Designing a minibinder for a Streptococcus suis DUF4325 protein

The binder covers a surface formed by an exposed strand, the loops around it and the beginnings of two helices. This patch belongs to the DUF4325 domain-containing protein of Streptococcus suis, and it mixes hydrophobic side chains with serines and charged residues. All structures and binding effects described here come from computation, not from laboratory measurement.

Target sequence: MITIRLNFKKSLIAISGREFGKDVYRNQIRNYLVGNEPVSLEFPDNIEAVASSFPQGLFSEELEKIGYEGVRKKYSVHSNVDGFVENFWESFE

Starting binder, 92 residues: EEYYNIFVFKLDENGEEAELILQAQSSGLDLKDIKEILEPYLKKRLDEKTAEKLVKKVEKIIKKAMKESPNIDNSEYYFKFEGKNFLLKIRR

This is the structural model for those sequences.
């Protein structure tokens, strides 16, 4: 299990955009991956809203490699914000 | 690369920024994205109908701005909502 605490400006409440998602994957996730080891992504408490384009960008490379089912098996998403995790995964429906 | 910062401020009686309602960061100015960040956030702070009305107001402002200008990267839009003054600020 690899735990990654995602980092954003402390004043931010919301994030969006496919390219922003791709940048976060490249800069904060990709270099810490170890084979097929499961990954836990932890979002900081100040991020309360995420537009669907951001998760779509974040997982764009992994979706091409292992598909949606593979991403759901490999990755878990954590937040203390009520409803955040459900909303995050709804981006792929 | 530099992302858009989208601010919504409530203004005081002098037109000064009194309260930061929202700061969002985005790689684009897509209306769908803007609705998706504003609506859930505002529904937690306001009653559902008021939140929906404020979201629609902001969407109309951005839609009109994008139609009327080739570039809104550093723009400010003053508006009234329910008798109070607000500022939508876009910075890149």
């Amino acid at each position: 299990m690899i735990t990654i605490r995602l980092n954003f400006k402390k004043s931010l409440i919301a994030i969006s955009g496919r390219e922003f998602g791709k940048d976060v994957y490249r800069n904060q996730i990709r270099n810490y991956l170890v084979g097929n080891e499961p990954v836990s992504l932890e979002f900081p408490d100040n991020i309360e809203a995420v537009a669907s384009s951001f998760p779509q960008g974040l997982f764009s490379e992994e979706l091409e490699k292992i598909g949606y089912e593979g991403v759901r098996k490999k990755y878990s998403v954590h937040s203390n914000v009520d409803g955040f995790v459900e909303n995050f995964w709804e981006s792929f429906e | 690369e530099e992302y858009y910062n989208i601010f919504v401020f409530k203004l005081d009686e002098n037109g000064e920024e009194a309260e930061l309602i929202l700061q969002a960061q985005s790689s684009g100015l897509d209306l769908k994205d803007i609705k998706e960040i504003l609506e859930p956030y505002l529904k937690k702070r306001l009653d559902e109908k008021t939140a929906e009305k404020l979201v629609k107001k902001v969407e109309k402002i951005i839609k009109k701005a994008m139609k009327e200008s080739p570039n809104i990267d550093n723009s400010e839009y003053y508006f009234k909502f329910e008798g109070k003054n607000f500022l939508l600020k876009i910075r890149r």

The binder's second strand pairs with the target's strand through backbone hydrogen bonds, while its first helix lies against target I13, A14 and the stretch from E48 to S53. Substitutions are always in the binder, and target residues are marked as such. Each candidate is made from and compared with the current lead, initially the starting design.

What does Y3M+K44N do, in the N-terminal loop and first helix? Prediction: binding diminishes. Methionine still meets target F20 but loses tyrosine's contact and hydrogen bond with target D23. The shorter N44 loses lysine's hydrogen bond to the backbone of target D82. Either change could be responsible.

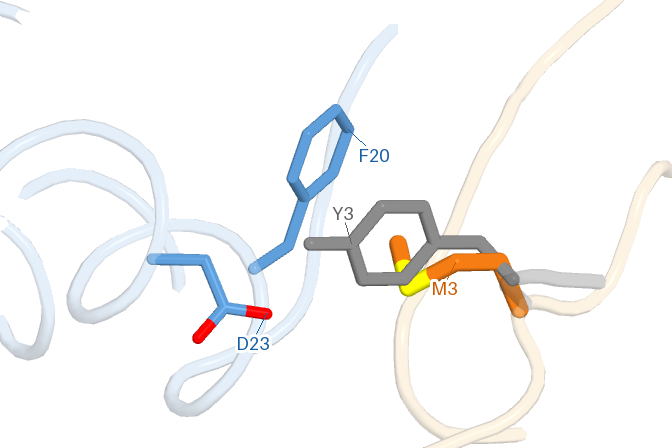
Y3M beside target F20 and D23, with the old side chain gray, the new one orange and target residues blue. The close-ups each come from a single predicted structure, whose polar contacts are dashed; the text counts only contacts that most of the models share.

How does E1Q, at the N-terminus, fare? Prediction: the modelled interface is about as good as before. E1 has no steady target contact. The neutral glutamine reaches target D23, but binder Y3 no longer rests against that residue, so the changes may offset each other. The lead stays.

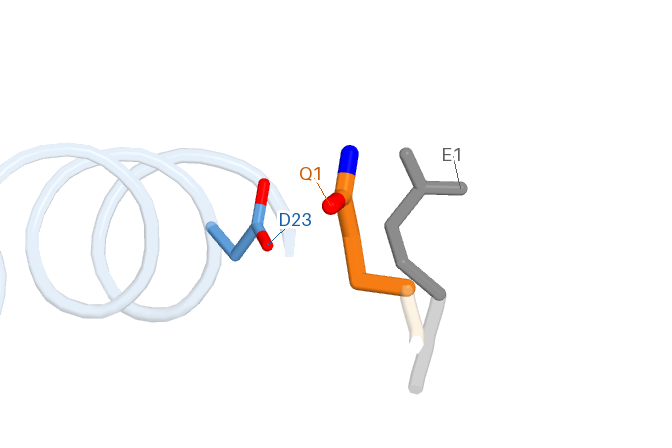
E1Q with target D23.

What follows from S26A in the second strand? Prediction: the complex is greatly destabilized. Serine lies against target S16 and hydrogen bonds to it, whereas alanine has no hydroxyl and only grazes it. Binder S27 also loses its bond to the backbone of target F20, and Q23 its contact with target L12. The hydroxyl seems to help seat this whole segment.

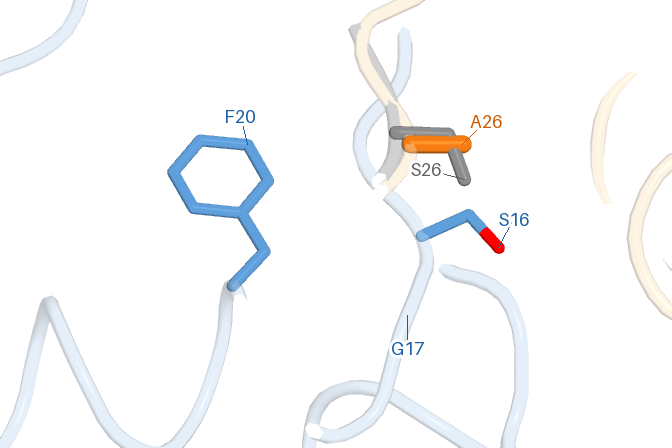
S26A with target S16, G17 and F20.

What about Q25F+S27V, in that strand and the following loop? Prediction: the modelled interface deteriorates sharply. F25 keeps glutamine's strand pairing and contacts with target L12 and F20. V27 stays against target E19 and F20 but loses serine's hydrogen bonds to their backbone and to that of target S16. Binder Y3 also loses packing. Position 27 is the likelier culprit, though the pair cannot prove it.

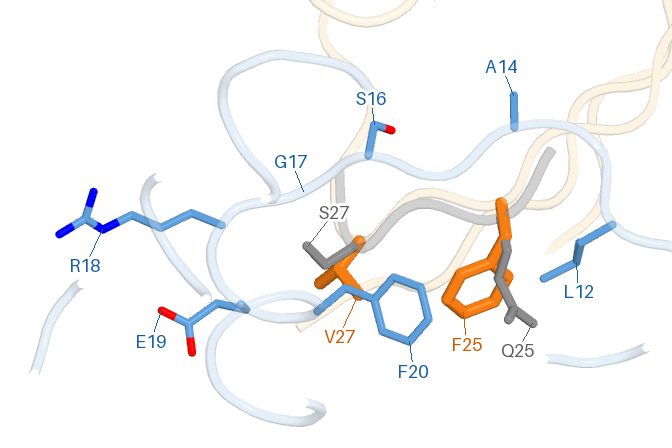
Q25F+S27V with target residues including L12, S16, E19 and F20.

How does Y3I compare? Prediction: it boosts binding and becomes the current lead. Isoleucine keeps hydrophobic contact with target F20 and gives up target D23. Elsewhere, binder D33 gains a hydrogen bond to target S16, and I37 settles against the same serine. Since M3 also lacks the D23 contact, that loss alone is unlikely to explain the Y3M+K44N result.

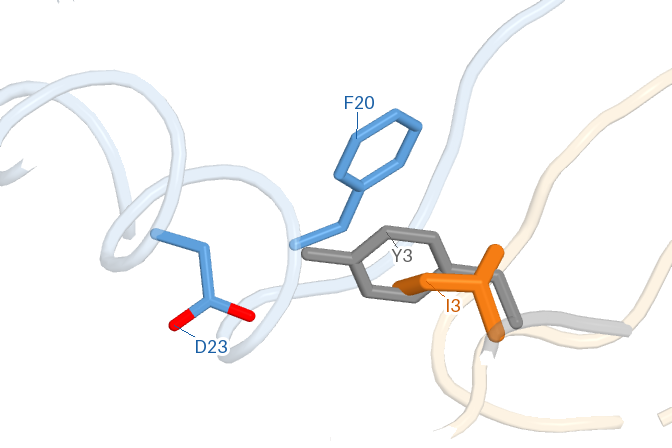
Y3I beside target F20 and D23.

What happens with K32R+R45K in the first helix? Prediction: this candidate is inferior by the score. Lysine and arginine at 32 both only brush target S52 here. R45 forms a salt bridge with target E48, which K45 scarcely reaches. Arginine's longer reach probably matters, although the two substitutions are not separated.

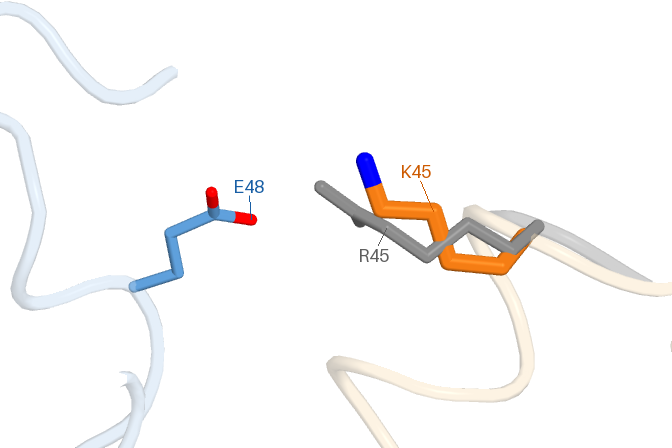
R45K with target E48.

What does Q23E do in the second strand? Prediction: it stabilizes the complex and is carried forward. Glutamate keeps the hydrogen bond to target S11, extends the backbone pairing from target I13 to A14, and adds a salt bridge with target K9. Matching that positive charge plausibly explains the gain, which comes even though binder K44 loses its bond to target D82.

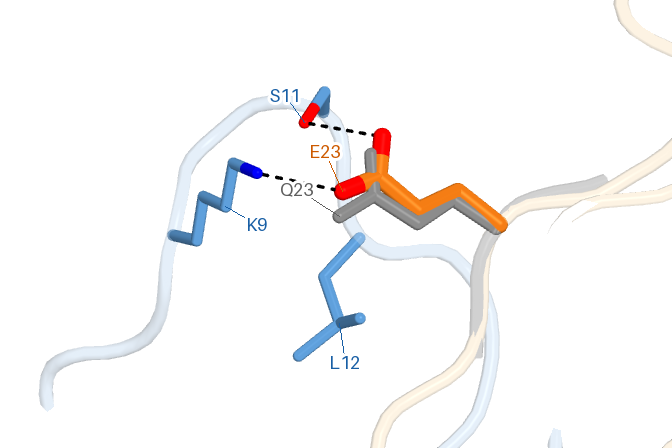
Q23E with target K9, S11 and L12.

How does I3Y+L22W, in the N-terminal loop and second strand, fare? Prediction: the modelled interface improves, and both substitutions enter the lead. Tyrosine regains its contact and hydrogen bond with target D23. Tryptophan covers target I13 and A14, where leucine meets only I13. Binder S26 gains a bond to the backbone of target S16, E23 meets target L12 and I37 meets target A49, while the D33 bond and I37 contact gained with Y3I disappear. The broad ring is an appealing explanation, but W22 is never tested alone.

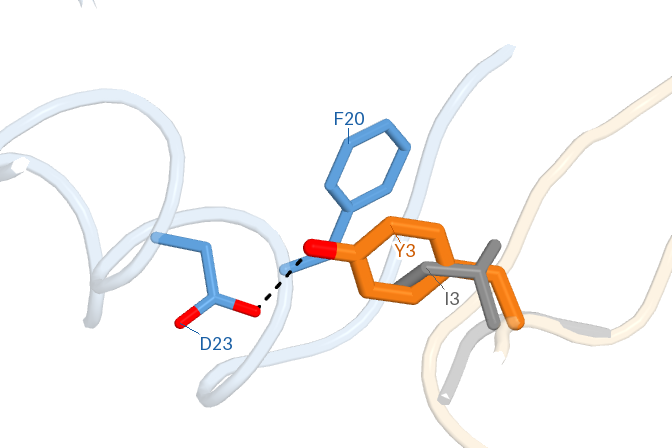
I3Y beside target F20 and D23.

What comes of Y41F in the first helix? Prediction: binding is essentially unchanged, so the lead stays. Without the hydroxyl, the ring loses contact with target E48 but still lies against target I13, and binder I37 picks up target S16. The ring appears to be the useful part.

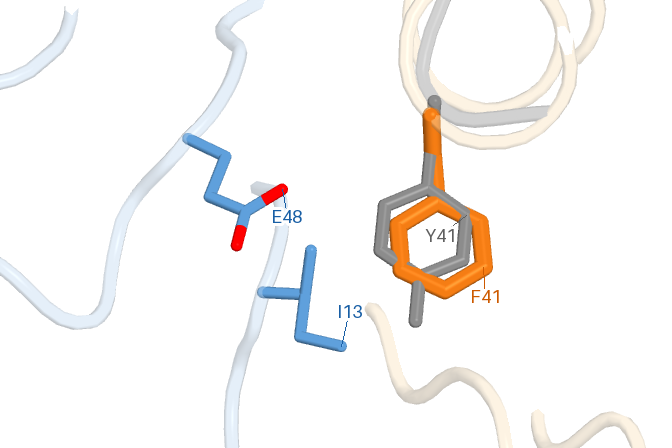
Y41F with target I13 and E48.

What about Q25L+E36I, in the second strand and first helix? Prediction: binding is greatly diminished. L25 preserves glutamine's contacts. I36 still touches target A51 but cannot make glutamate's hydrogen bonds to the side chain and backbone of target S52. Binder K32 loses a bond to that serine too, and S26 its bond to the backbone of target S16. The lost polar contacts are the likely cause, though a cost from L25 remains possible.

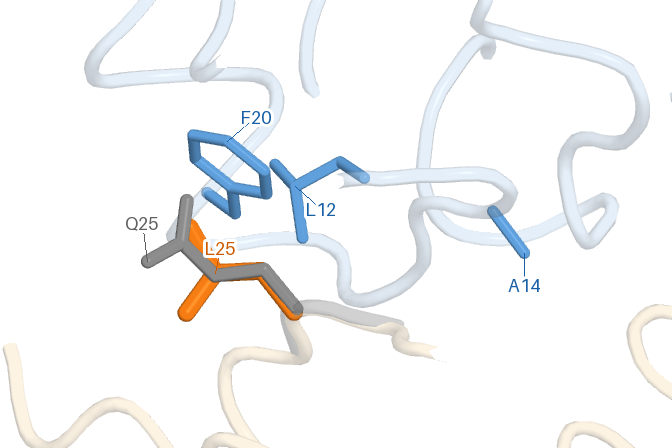
Q25L with target L12, A14 and F20.

How does Y3F compare? Prediction: it is roughly level with the lead by the score and is not kept. Phenylalanine loses the hydrogen bond to target D23 but stays against target F20 and D23 and adds contact with target E19. Together with Y3I, this suggests that the bond is dispensable.

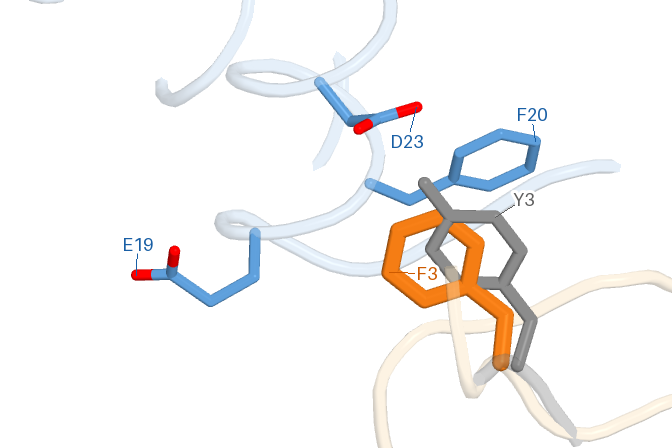
Y3F beside target E19, F20 and D23.

What follows from F7H+E36G, in the first strand and first helix? Prediction: the complex is strongly destabilized. Neither residue at 7 has steady target contact. Glycine at 36 loses the hold on target A51 and S52, and the same K32 and S26 bonds vanish as with Q25L+E36I. Both pairs remove E36, which points to that glutamate, although glycine could also loosen the helix and H7 could disturb the fold.

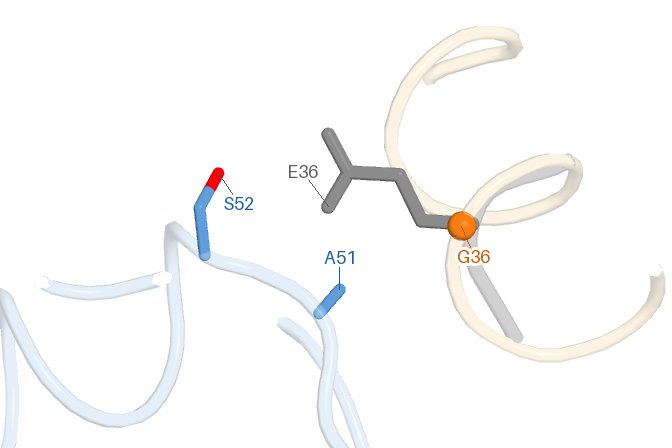
E36G with target A51 and S52.

What does E76N do in the third strand? Prediction: it makes no appreciable difference to binding. Neither side chain steadily touches the target, which fits the indifference to losing this charge. The lead stays.

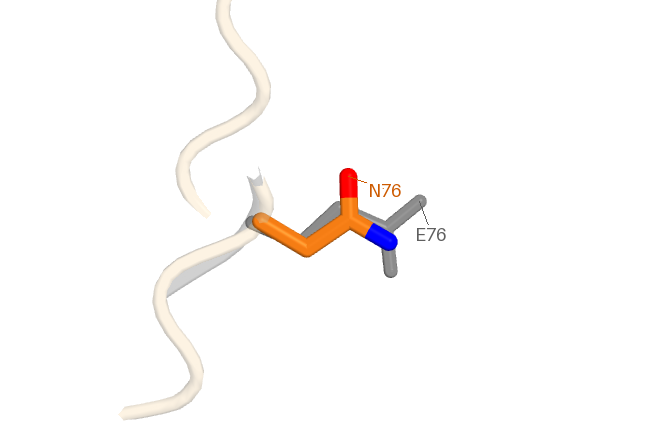
E76N, with no target residue close enough to be drawn.

What happens with S27A in the loop after the second strand? Prediction: the modelled interface deteriorates severely. Alanine keeps the backbone bond with target S16 and nestles against target G17, E19 and F20, but loses the hydrogen bonds to the backbone of E19 and F20. Binder S26 loses its bond to the backbone of target S16 as well. Backbone NH groups at the start of a helix need partners, and the serine hydroxyl probably supplies one, which would also fit the result with valine.

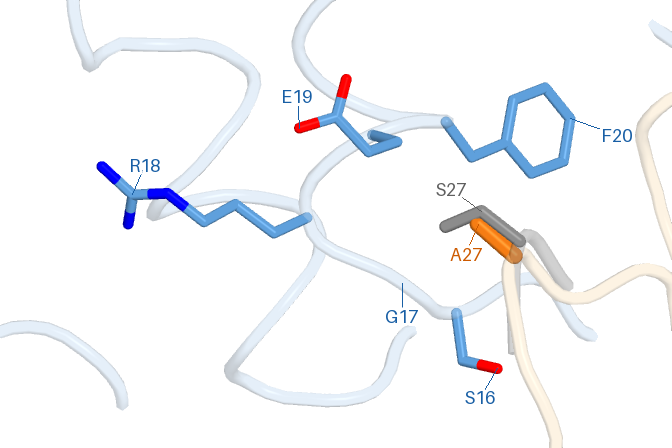
S27A with target S16, G17, R18, E19 and F20.

How does S26T, in the second strand, fare? Prediction: the complex is about equally stable, and the lead stays. Threonine reproduces serine's contact with target S16, including hydrogen bonds to its side chain and backbone. Set beside S26A, this suggests that the hydroxyl matters and an extra methyl group fits.

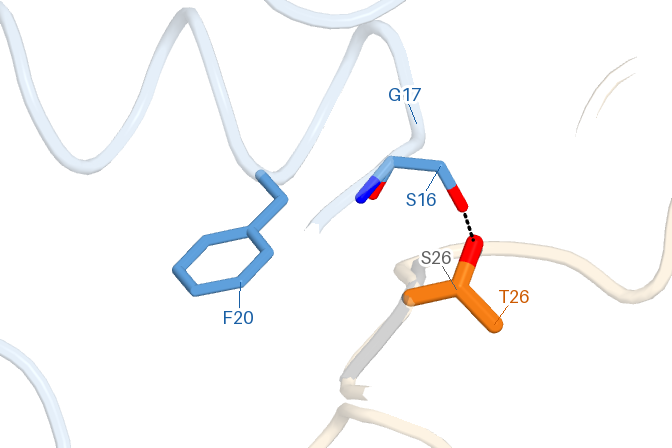
S26T with target S16, G17 and F20.

What comes of K32R+D33T in the first helix? Prediction: the pair diminishes binding. R32 loses lysine's hydrogen bond to target S52. T33 gives up aspartate's bond to target S53 and its contact with target A51, and hardly reaches target S16. Binder S26 also loses its hydrogen bonds to that serine. The polar network seems to loosen, but neither substitution can be blamed alone.

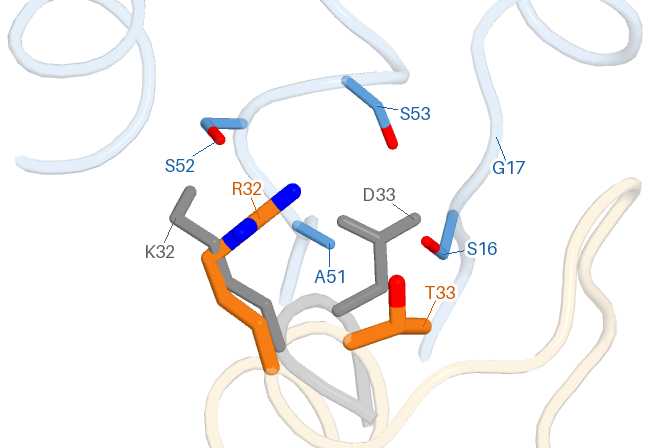
K32R+D33T with target residues including S16, A51, S52 and S53.

The best design overall carries L22W+Q23E, with position 3 back at tyrosine. It is far superior to the starting design by the score, and its interface is predicted with confidence.

Final binder: EEYYNIFVFKLDENGEEAELIWEAQSSGLDLKDIKEILEPYLKKRLDEKTAEKLVKKVEKIIKKAMKESPNIDNSEYYFKFEGKNFLLKIRR

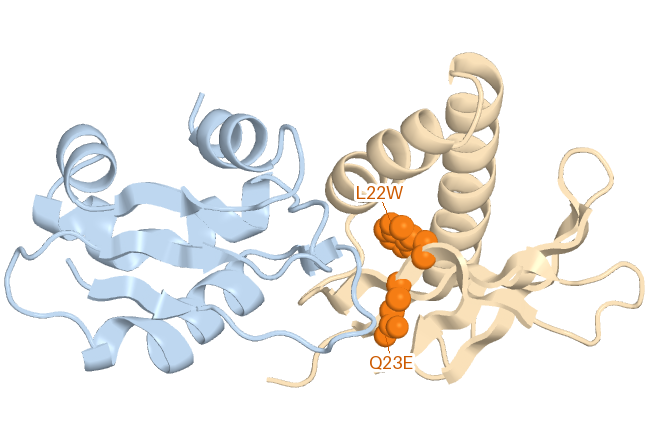
The whole final complex, with the target pale blue, the binder pale orange and side chains that differ from the start as orange spheres.

For this target, the predictions favor a binder strand paired with target I13, A14 and S16, supported by small hydroxyl side chains: serine or threonine at binder 26 for target S16, and serine at 27 for the backbone of target E19 and F20. They also favor glutamate at 23 opposite target K9. Hydrophobic contact suits position 3 against target F20, where isoleucine, tyrosine and phenylalanine all serve, and an aromatic ring suits 41 against target I13. Tryptophan at 22 looks useful, on evidence from a paired change.

Along the binder's helix, the predictions favor keeping E36 and K32 for target S52, D33 for target S53 and R45 for target E48, though these too are tested only in pairs. Above all, they argue against replacing the hydrogen-bonding side chains at 26, 27 and probably 36 with nonpolar residues, even where the replacement still touches the target.